Designing a minibinder against a plant Sm domain

Our target is an Sm domain-containing protein from green plants (Viridiplantae).

Here is the target's sequence: MSGDAASAQPTGSAKTPNDFLKSIKGRPVVVKLNSGVDYRGILACLDGYMNIAMEQTEEYVNGQLKNKYGDAFIRGNNVLYISTTKMTLGD

And here is the starting binder: GAMTEEELLEALEEIAKSPLSRKEIFERMKKVFLEYAKSKGVKIIGDDDDDADAAVAAIFFKKFLERYGSEKLRDLYEFFLAYREEVRNQ

Modelled complex:
């Protein structure tokens, strides 16, 4: 049985990882994938494995808007990071 | 096309009444919610992954439960989450 070390995270401010994830719900986010593609939109849901439901989602490749989606779901295996503050526009 | 919320409820009730194995119940619920999400125009991004598809299903199941909460649906949801974790920990 492979245990999930996420439950062993520091107990201070990260004692409730689900509470932190809930606190960023509804905020504008940028999700960067391992491929280098960015998705910008409103965070609707996030789970403990970085699976992300977003609204008003836009896809950026090399700093250029490539697609606009409404609701989107990003599979967490491909997520490099999520930011709750706007990243610098333009790369 | 698009699957209605009534059709989703009917599918879940059929699953709940069927003498299915735990795996069959899980797989059917996963498929139904994934199809529901896609029928509502949700764009699924990233490489195919059975666990990520279970995550999509879980998120939409939770949203659905919040609107149509019954004790039976809540039990199905809790089973779904538990079984997903069993599969992840194999």
């Amino acid at each position: 049985m492979s245990g999930d070390a996420a439950s062993a995270q520091p107990t201070g401010s990260a004692k409730t990882p689900n509470d932190f994830l809930k606190s960023i719900k509804g905020r504008p986010v940028v999700v960067k994938l391992n491929s280098g593609v960015d998705y910008r939109g409103i965070l609707a849901c996030l789970d403990g494995y970085m699976n992300i439901a977003m609204e008003q989602t836009e896809e950026y490749v090399n700093g250029q808007l490539k697609n606009k989606y409404g609701d989107a779901f990003i599979r967490g295996n491909n997520v490099l990071y999520i930011s709750t503050t706007k990243m610098t526009l333009g790369d | 096309g698009a699957m209605t919320e009534e059709e989703l409820l009917e599918a879940l009730e059929e699953i709940a009444k069927s003498p299915l194995s735990r795996k069959e119940i899980f797989e059917r619920m996963k498929k139904v919610f994934l199809e529901y999400a896609k029928s509502k125009g949700v764009k699924i991004i990233g490489d195919d992954d059975d666990d990520a598809d279970a995550a999509v299903a879980a998120i939409f199941f939770k949203k659905f439960l919040e609107r149509y909460g019954s004790e039976k649906l809540r039990d199905l949801y809790e089973f779904f989450l538990a079984y997903r974790e069993e599969v992840r920990n194999q």

All the structures and outcomes we discuss are computed, and none has been measured in an experiment.

We begin in the binder's third helix with K63R, which is predicted to strengthen binding. Lys63 has no lasting contact with the target, whereas arginine brushes the target's Ala44, Ala53 and Glu55. It may cover this patch better, though such light contacts explain only so much. We keep the change, and this variant becomes the reference, the best design so far, on which the next is built.

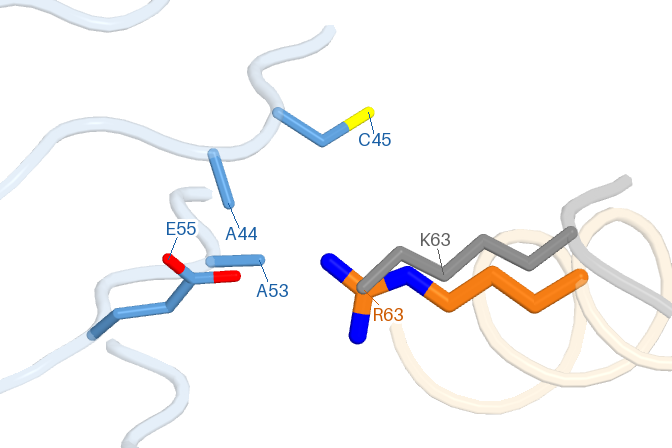
K63R beside the target's Ala44, Cys45, Ala53 and Glu55, with the old side chain gray, the new one orange and target residues blue. The close-ups each come from a single predicted structure, whose polar contacts are dashed; the description keeps to bonds found in a majority of the models.

A55P + R84F, compared with the reference, gives far looser predicted binding. The binder's Ala55 rests against the target's Asn51, while Arg84, in the fourth helix, forms a salt bridge with the target's Asp47 and leans on its Tyr49. The variant cannot be placed reliably on the target. Proline tends to disrupt helices and phenylalanine cannot form a salt bridge, so either could be responsible.

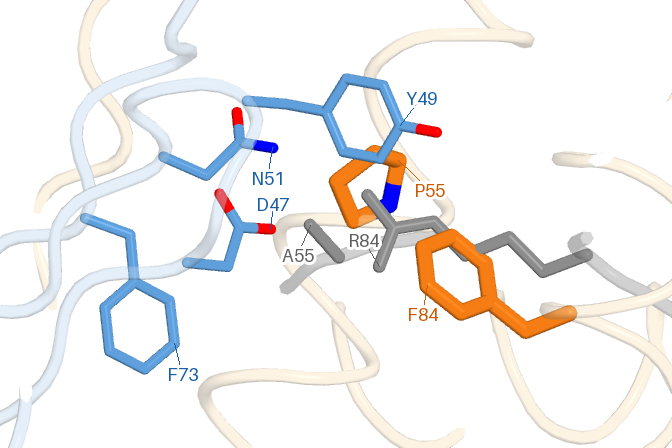
A55P + R84F with the target's Asp47, Tyr49, Asn51 and Phe73.

With I59K + R88K in place, the binder is expected to underperform the reference. Its Ile59 sits against the target's Cys45, Ala53 and Phe73, and its Arg88 hydrogen-bonds to the target's Tyr49. The new arrangement is uncertain, but putting a charge on that hydrophobic patch is plausibly costly.

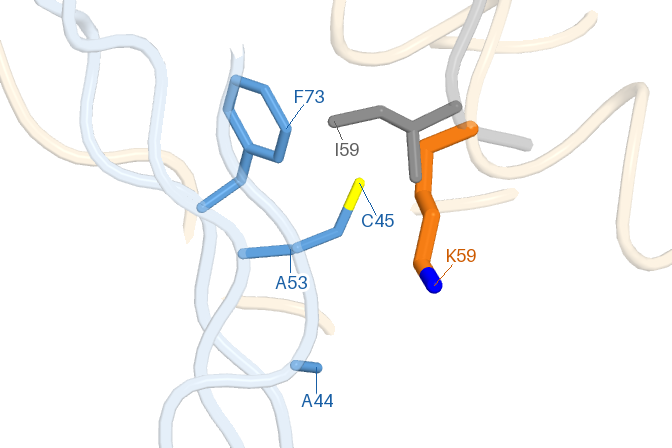
I59K with the target's Ala44, Cys45, Ala53 and Phe73.

Near the start of the third helix, D51N + A52G weakens modelled binding. In the reference, Asp51 grazes the target's Tyr49 and Asn51, and Ala52 lies against the target's Arg75. We get no dependable structure for the variant. Losing a negative charge near that arginine could matter, as could glycine loosening the helix.

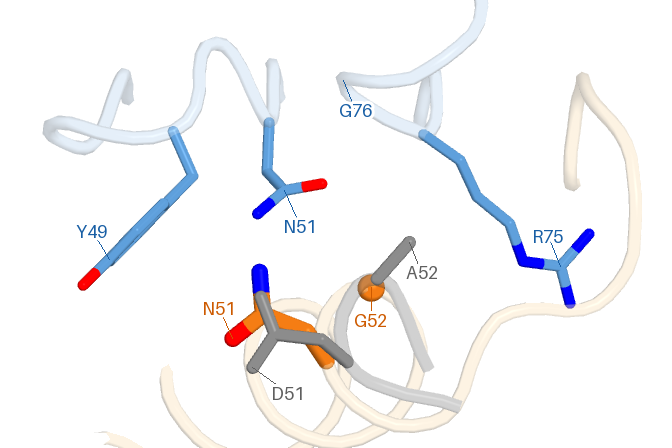
D51N + A52G with the target's Tyr49, Asn51, Arg75 and Gly76.

D51I + R88K yields looser computed binding than the reference. Ile51 settles against the target's Tyr49, which the aspartate only skimmed, and the backbone of the binder's Asp47 gains a hydrogen bond to the target's Arg75. Lys88 still touches Tyr49 but lacks arginine's hydrogen bond. The gains apparently fail to make up for that loss, the missing charge at 51, or both.

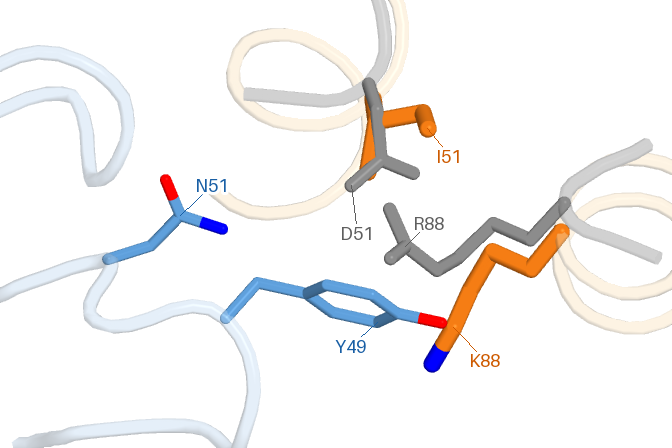
D51I + R88K with the target's Tyr49 and Asn51.

Carrying A55S + I59N, the binder is predicted to fall short of the reference. Both changes put polar groups where nonpolar ones meet the target, at its Asn51 and at its Cys45, Ala53 and Phe73 patch. No trustworthy complex emerges, but this helix face seems to prefer hydrophobic side chains.

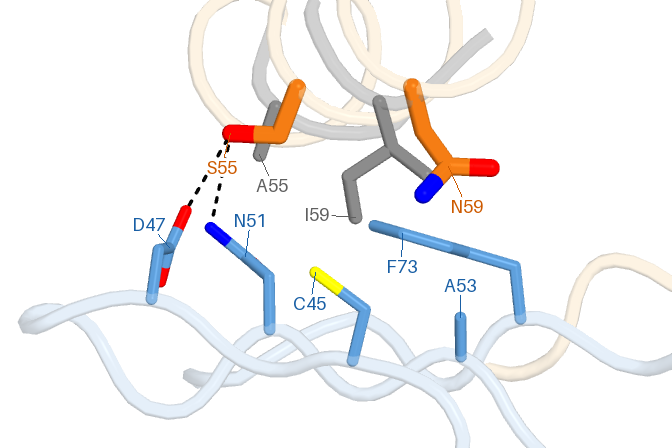
A55S + I59N with the target's Cys45, Asp47, Asn51, Ala53 and Phe73.

In the binder's strand and the loop before it, G41E + I45T sharply weakens predicted binding. Gly41 only skims the target's Asp71. Ile45 nestles against the target's Tyr39 and Ile74, and its backbone pairs with Phe73 and Arg75. The variant's position is unresolved. Threonine brings a hydroxyl to a hydrophobic site, and glutamate may repel Asp71, but we cannot separate the two.

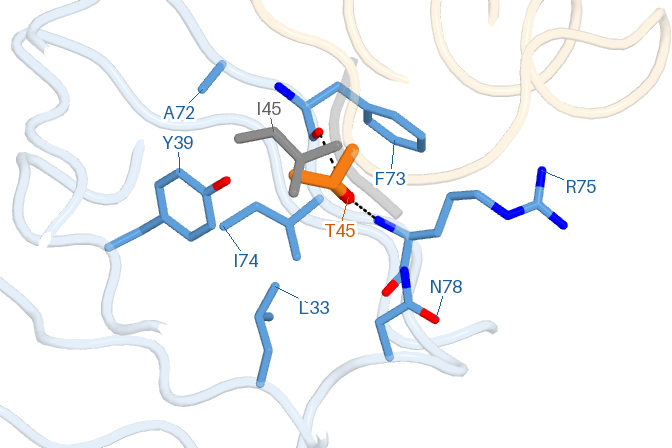
I45T with the target's Leu33, Tyr39, Ala72, Phe73, Ile74, Arg75 and Asn78.

I44T + R84S, set against the reference, produces much looser modelled binding. Ile44, in the binder's strand, lightly touches the target's Phe73 and Arg75. Here too we have no reliable structure, though serine cannot reproduce Arg84's salt bridge to the target's Asp47, and threonine offers Phe73 less nonpolar surface.

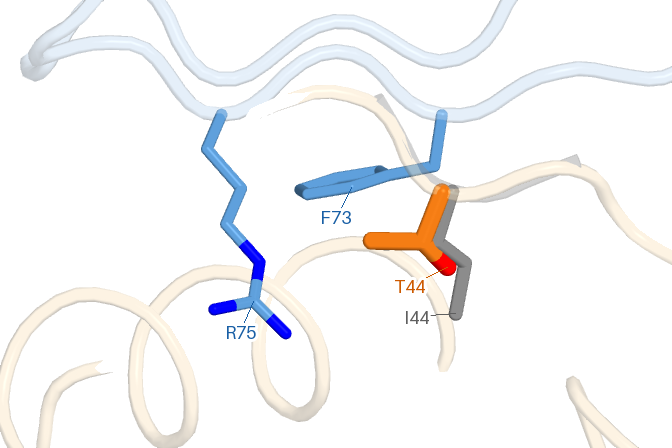
I44T with the target's Phe73 and Arg75.

With A52D, the binder roughly matches the reference in the prediction. Aspartate turns a simple contact with the target's Arg75 into a salt bridge, and the binder's Ile44 and Ile59 gain packing. However, its Asp53 and Arg84 lose their salt bridges, and Ala55 leaves the target's Asn51. It looks like an even trade, and we stay with alanine.

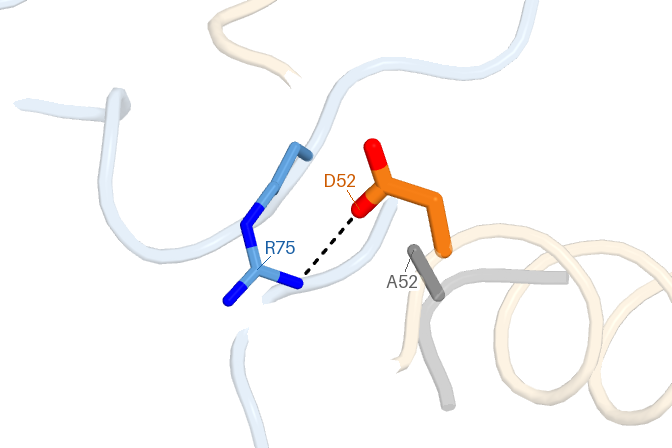
A52D beside the target's Arg75, with the old binder superimposed on the new pose.

Back in the strand, I45V is predicted to weaken binding. Valine keeps the contacts with the target's Tyr39 and Ile74 and the same backbone hydrogen bonds. Being one carbon smaller, it presumably fills the site less well.

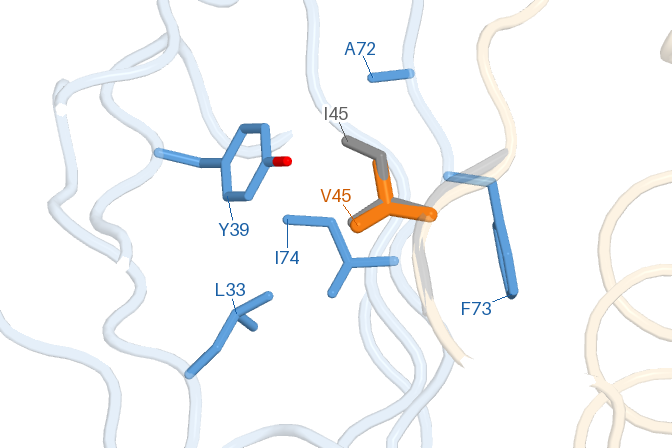
I45V with the target's Leu33, Tyr39, Ala72, Phe73 and Ile74.

I44F + I59V produces far tighter computed binding than the reference. Phe44 lies against the target's Phe73, which isoleucine only brushed. Val59 keeps the old contacts and adds the target's Asp47 and Asn51, perhaps because a smaller side chain lets the helix settle differently. The binder's Val42 also reaches Phe73. Around the target's Arg75, the binder's Asp49 and Asp51 form salt bridges, while Gly46, Asp48 and Ala52 lose their hold. We cannot credit either change alone, and both enter the new reference.

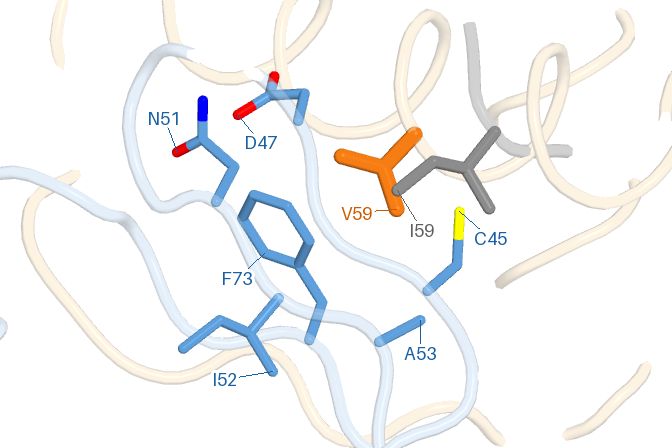
I59V with the target's Cys45, Asp47, Asn51, Ile52, Ala53 and Phe73.

With R63M + R88L, the binder is expected to perform about as well as the reference. By now Arg63 touches the target's Cys45 and forms a salt bridge with its Glu55. Methionine gives up the bridge but lies against Ala44 and Cys45, so nonpolar contact may compensate. Leu88 drops a faint contact with the target's Tyr49, and the binder's Phe60 leaves the target's Ala53. The reference stands.

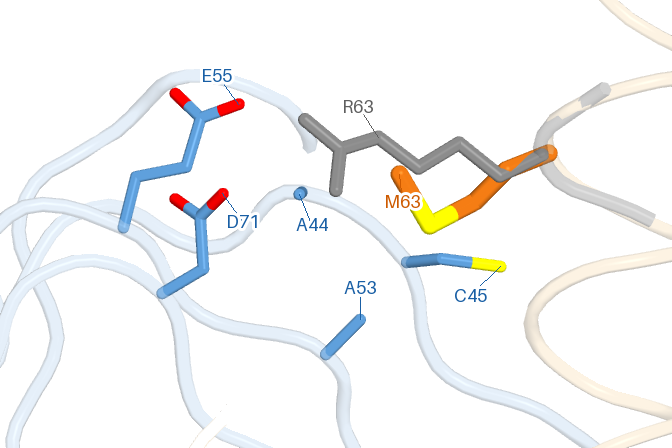
R63M with the target's Ala44, Cys45, Ala53, Glu55 and Asp71.

The strand change I45L greatly weakens predicted binding, and the binder can no longer be positioned with confidence. Leucine matches isoleucine in size but branches farther from the backbone and favors strands less. Together with valine, this suggests that the site at the target's Tyr39 and Ile74 needs both shape and bulk.

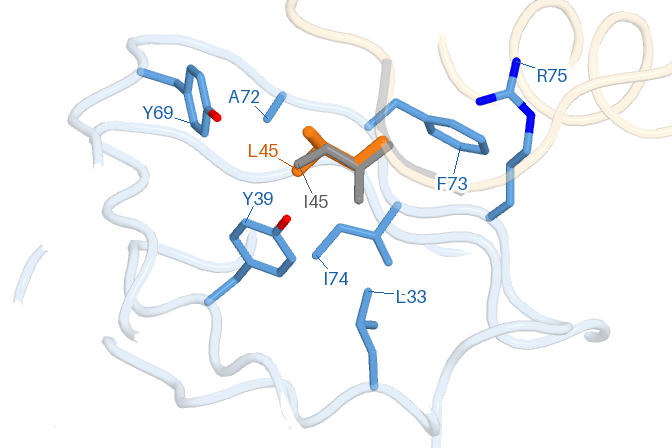
I45L with the target's Leu33, Tyr39, Tyr69, Ala72, Phe73, Ile74 and Arg75.

I45M + D47N, relative to the reference, gives much looser modelled binding. The binder's Asp47, in the loop after the strand, hydrogen-bonds to the target's Asn78, and the variant's contacts are uncertain. Unbranched methionine fitting poorly would agree with what we have seen at 45, though asparagine may contribute.

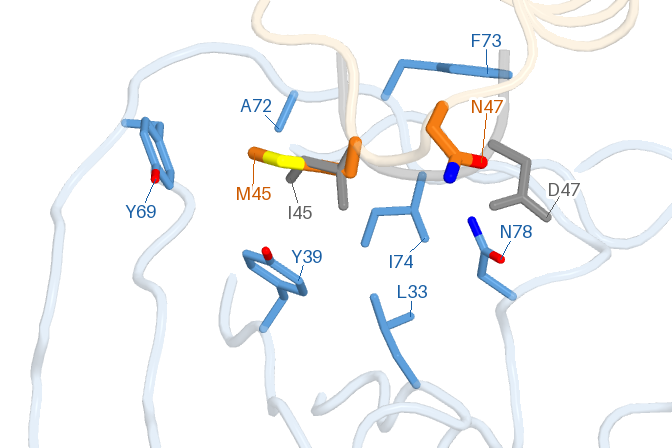
I45M + D47N with the target's Leu33, Tyr39, Tyr69, Ala72, Phe73, Ile74 and Asn78.

With G46T + K62L, the binder is predicted to outperform the reference. Gly46, just past the strand, grazes the target's Arg75 and Asn78, whereas threonine sits against Phe73 and Arg75. In the third helix, Leu62 keeps lysine's contact with the target's Cys45, gives up a hydrogen bond to the Leu46 backbone and reaches the target's Asp47. The binder's own Asp47 loses its backbone bond to Asn78. Added packing seems to outweigh the lost bonds, and the pair joins the reference.

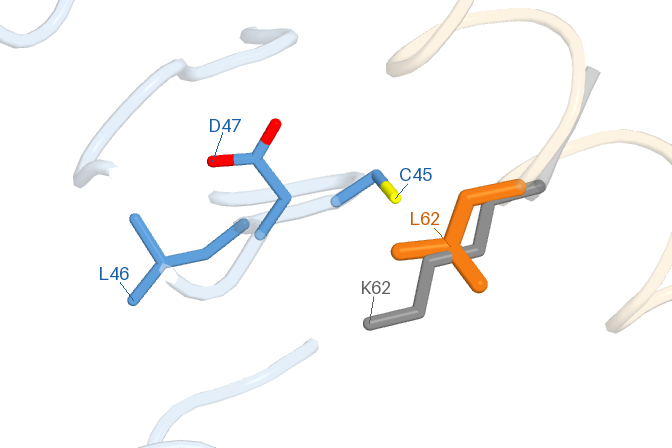
K62L with the target's Cys45, Leu46 and Asp47.

Along the third helix, A52S + V56A weakens computed binding. Ala52 only skims the target's Arg75, and serine brushes both it and Phe73. Ala56 still meets Phe73, with less surface than valine offers. The binder's Phe44, whose contact with that ring has faded in the reference, regains it, apparently without making up the difference.

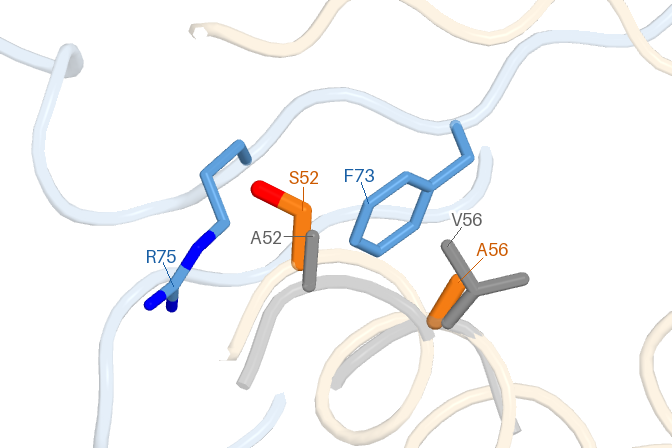
A52S + V56A with the target's Phe73 and Arg75.

A52S alone also produces looser predicted binding than the reference. Serine hydrogen-bonds to the target's Arg75, and the binder's Val59 gains contact with the target's Cys45, so the contacts do not explain the decline. Serine's lower helix propensity might. Either way, we cannot pin the previous result on V56A.

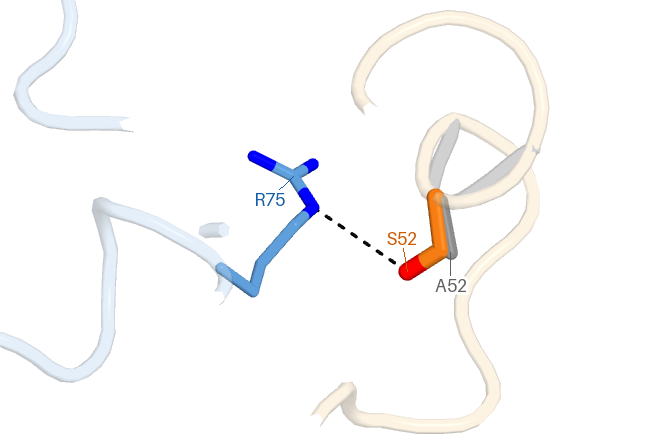
A52S beside the target's Arg75, with the old binder superimposed on the new pose.

The best design overall therefore carries I44F + G46T + I59V + K62L + K63R. Its interface is modelled with confidence, and it is predicted to bind far better than the starting binder.

Here is its sequence: GAMTEEELLEALEEIAKSPLSRKEIFERMKKVFLEYAKSKGVKFITDDDDDADAAVAAVFFLRFLERYGSEKLRDLYEFFLAYREEVRNQ

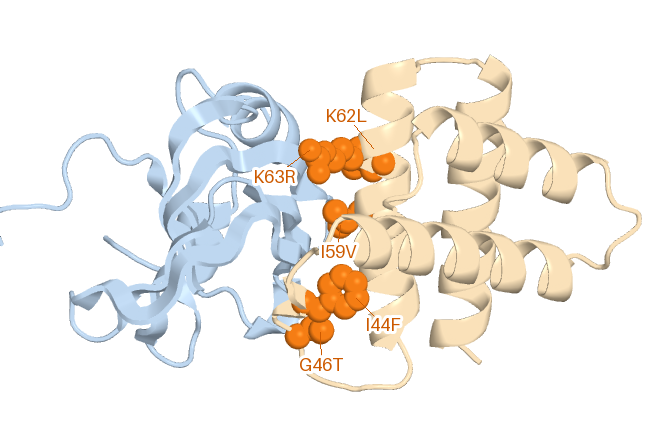
The final complex, with the target pale blue, the binder pale orange and side chains that differ from the start as orange spheres.

So what does this target want? The predictions favor a binder strand whose backbone, at positions 43 and 45, pairs with the target's Asp71, Phe73 and Arg75, with isoleucine at 45 against Tyr39 and Ile74. They favor surrounding the target's Phe73 with the binder's Val42, Thr46, Val56, Val59 and Phe60. Phe44 belongs to the most successful pair of changes, though its own contact comes and goes. Near the target's Cys45, they favor leucine at 62 and arginine, or perhaps methionine, at 63. Charges complete the interface, with the binder's Asp49 and Asp51 meeting Arg75, its Arg63 meeting Glu55 and its Glu66 meeting Lys25.

The predictions argue most directly against replacing Ile45 or putting serine at 52. From paired changes, they also caution against polar residues at 59, proline or serine at 55, and giving up Asp51 or Arg84. And in these models, an extra hydrogen bond or salt bridge does not by itself make a better binder.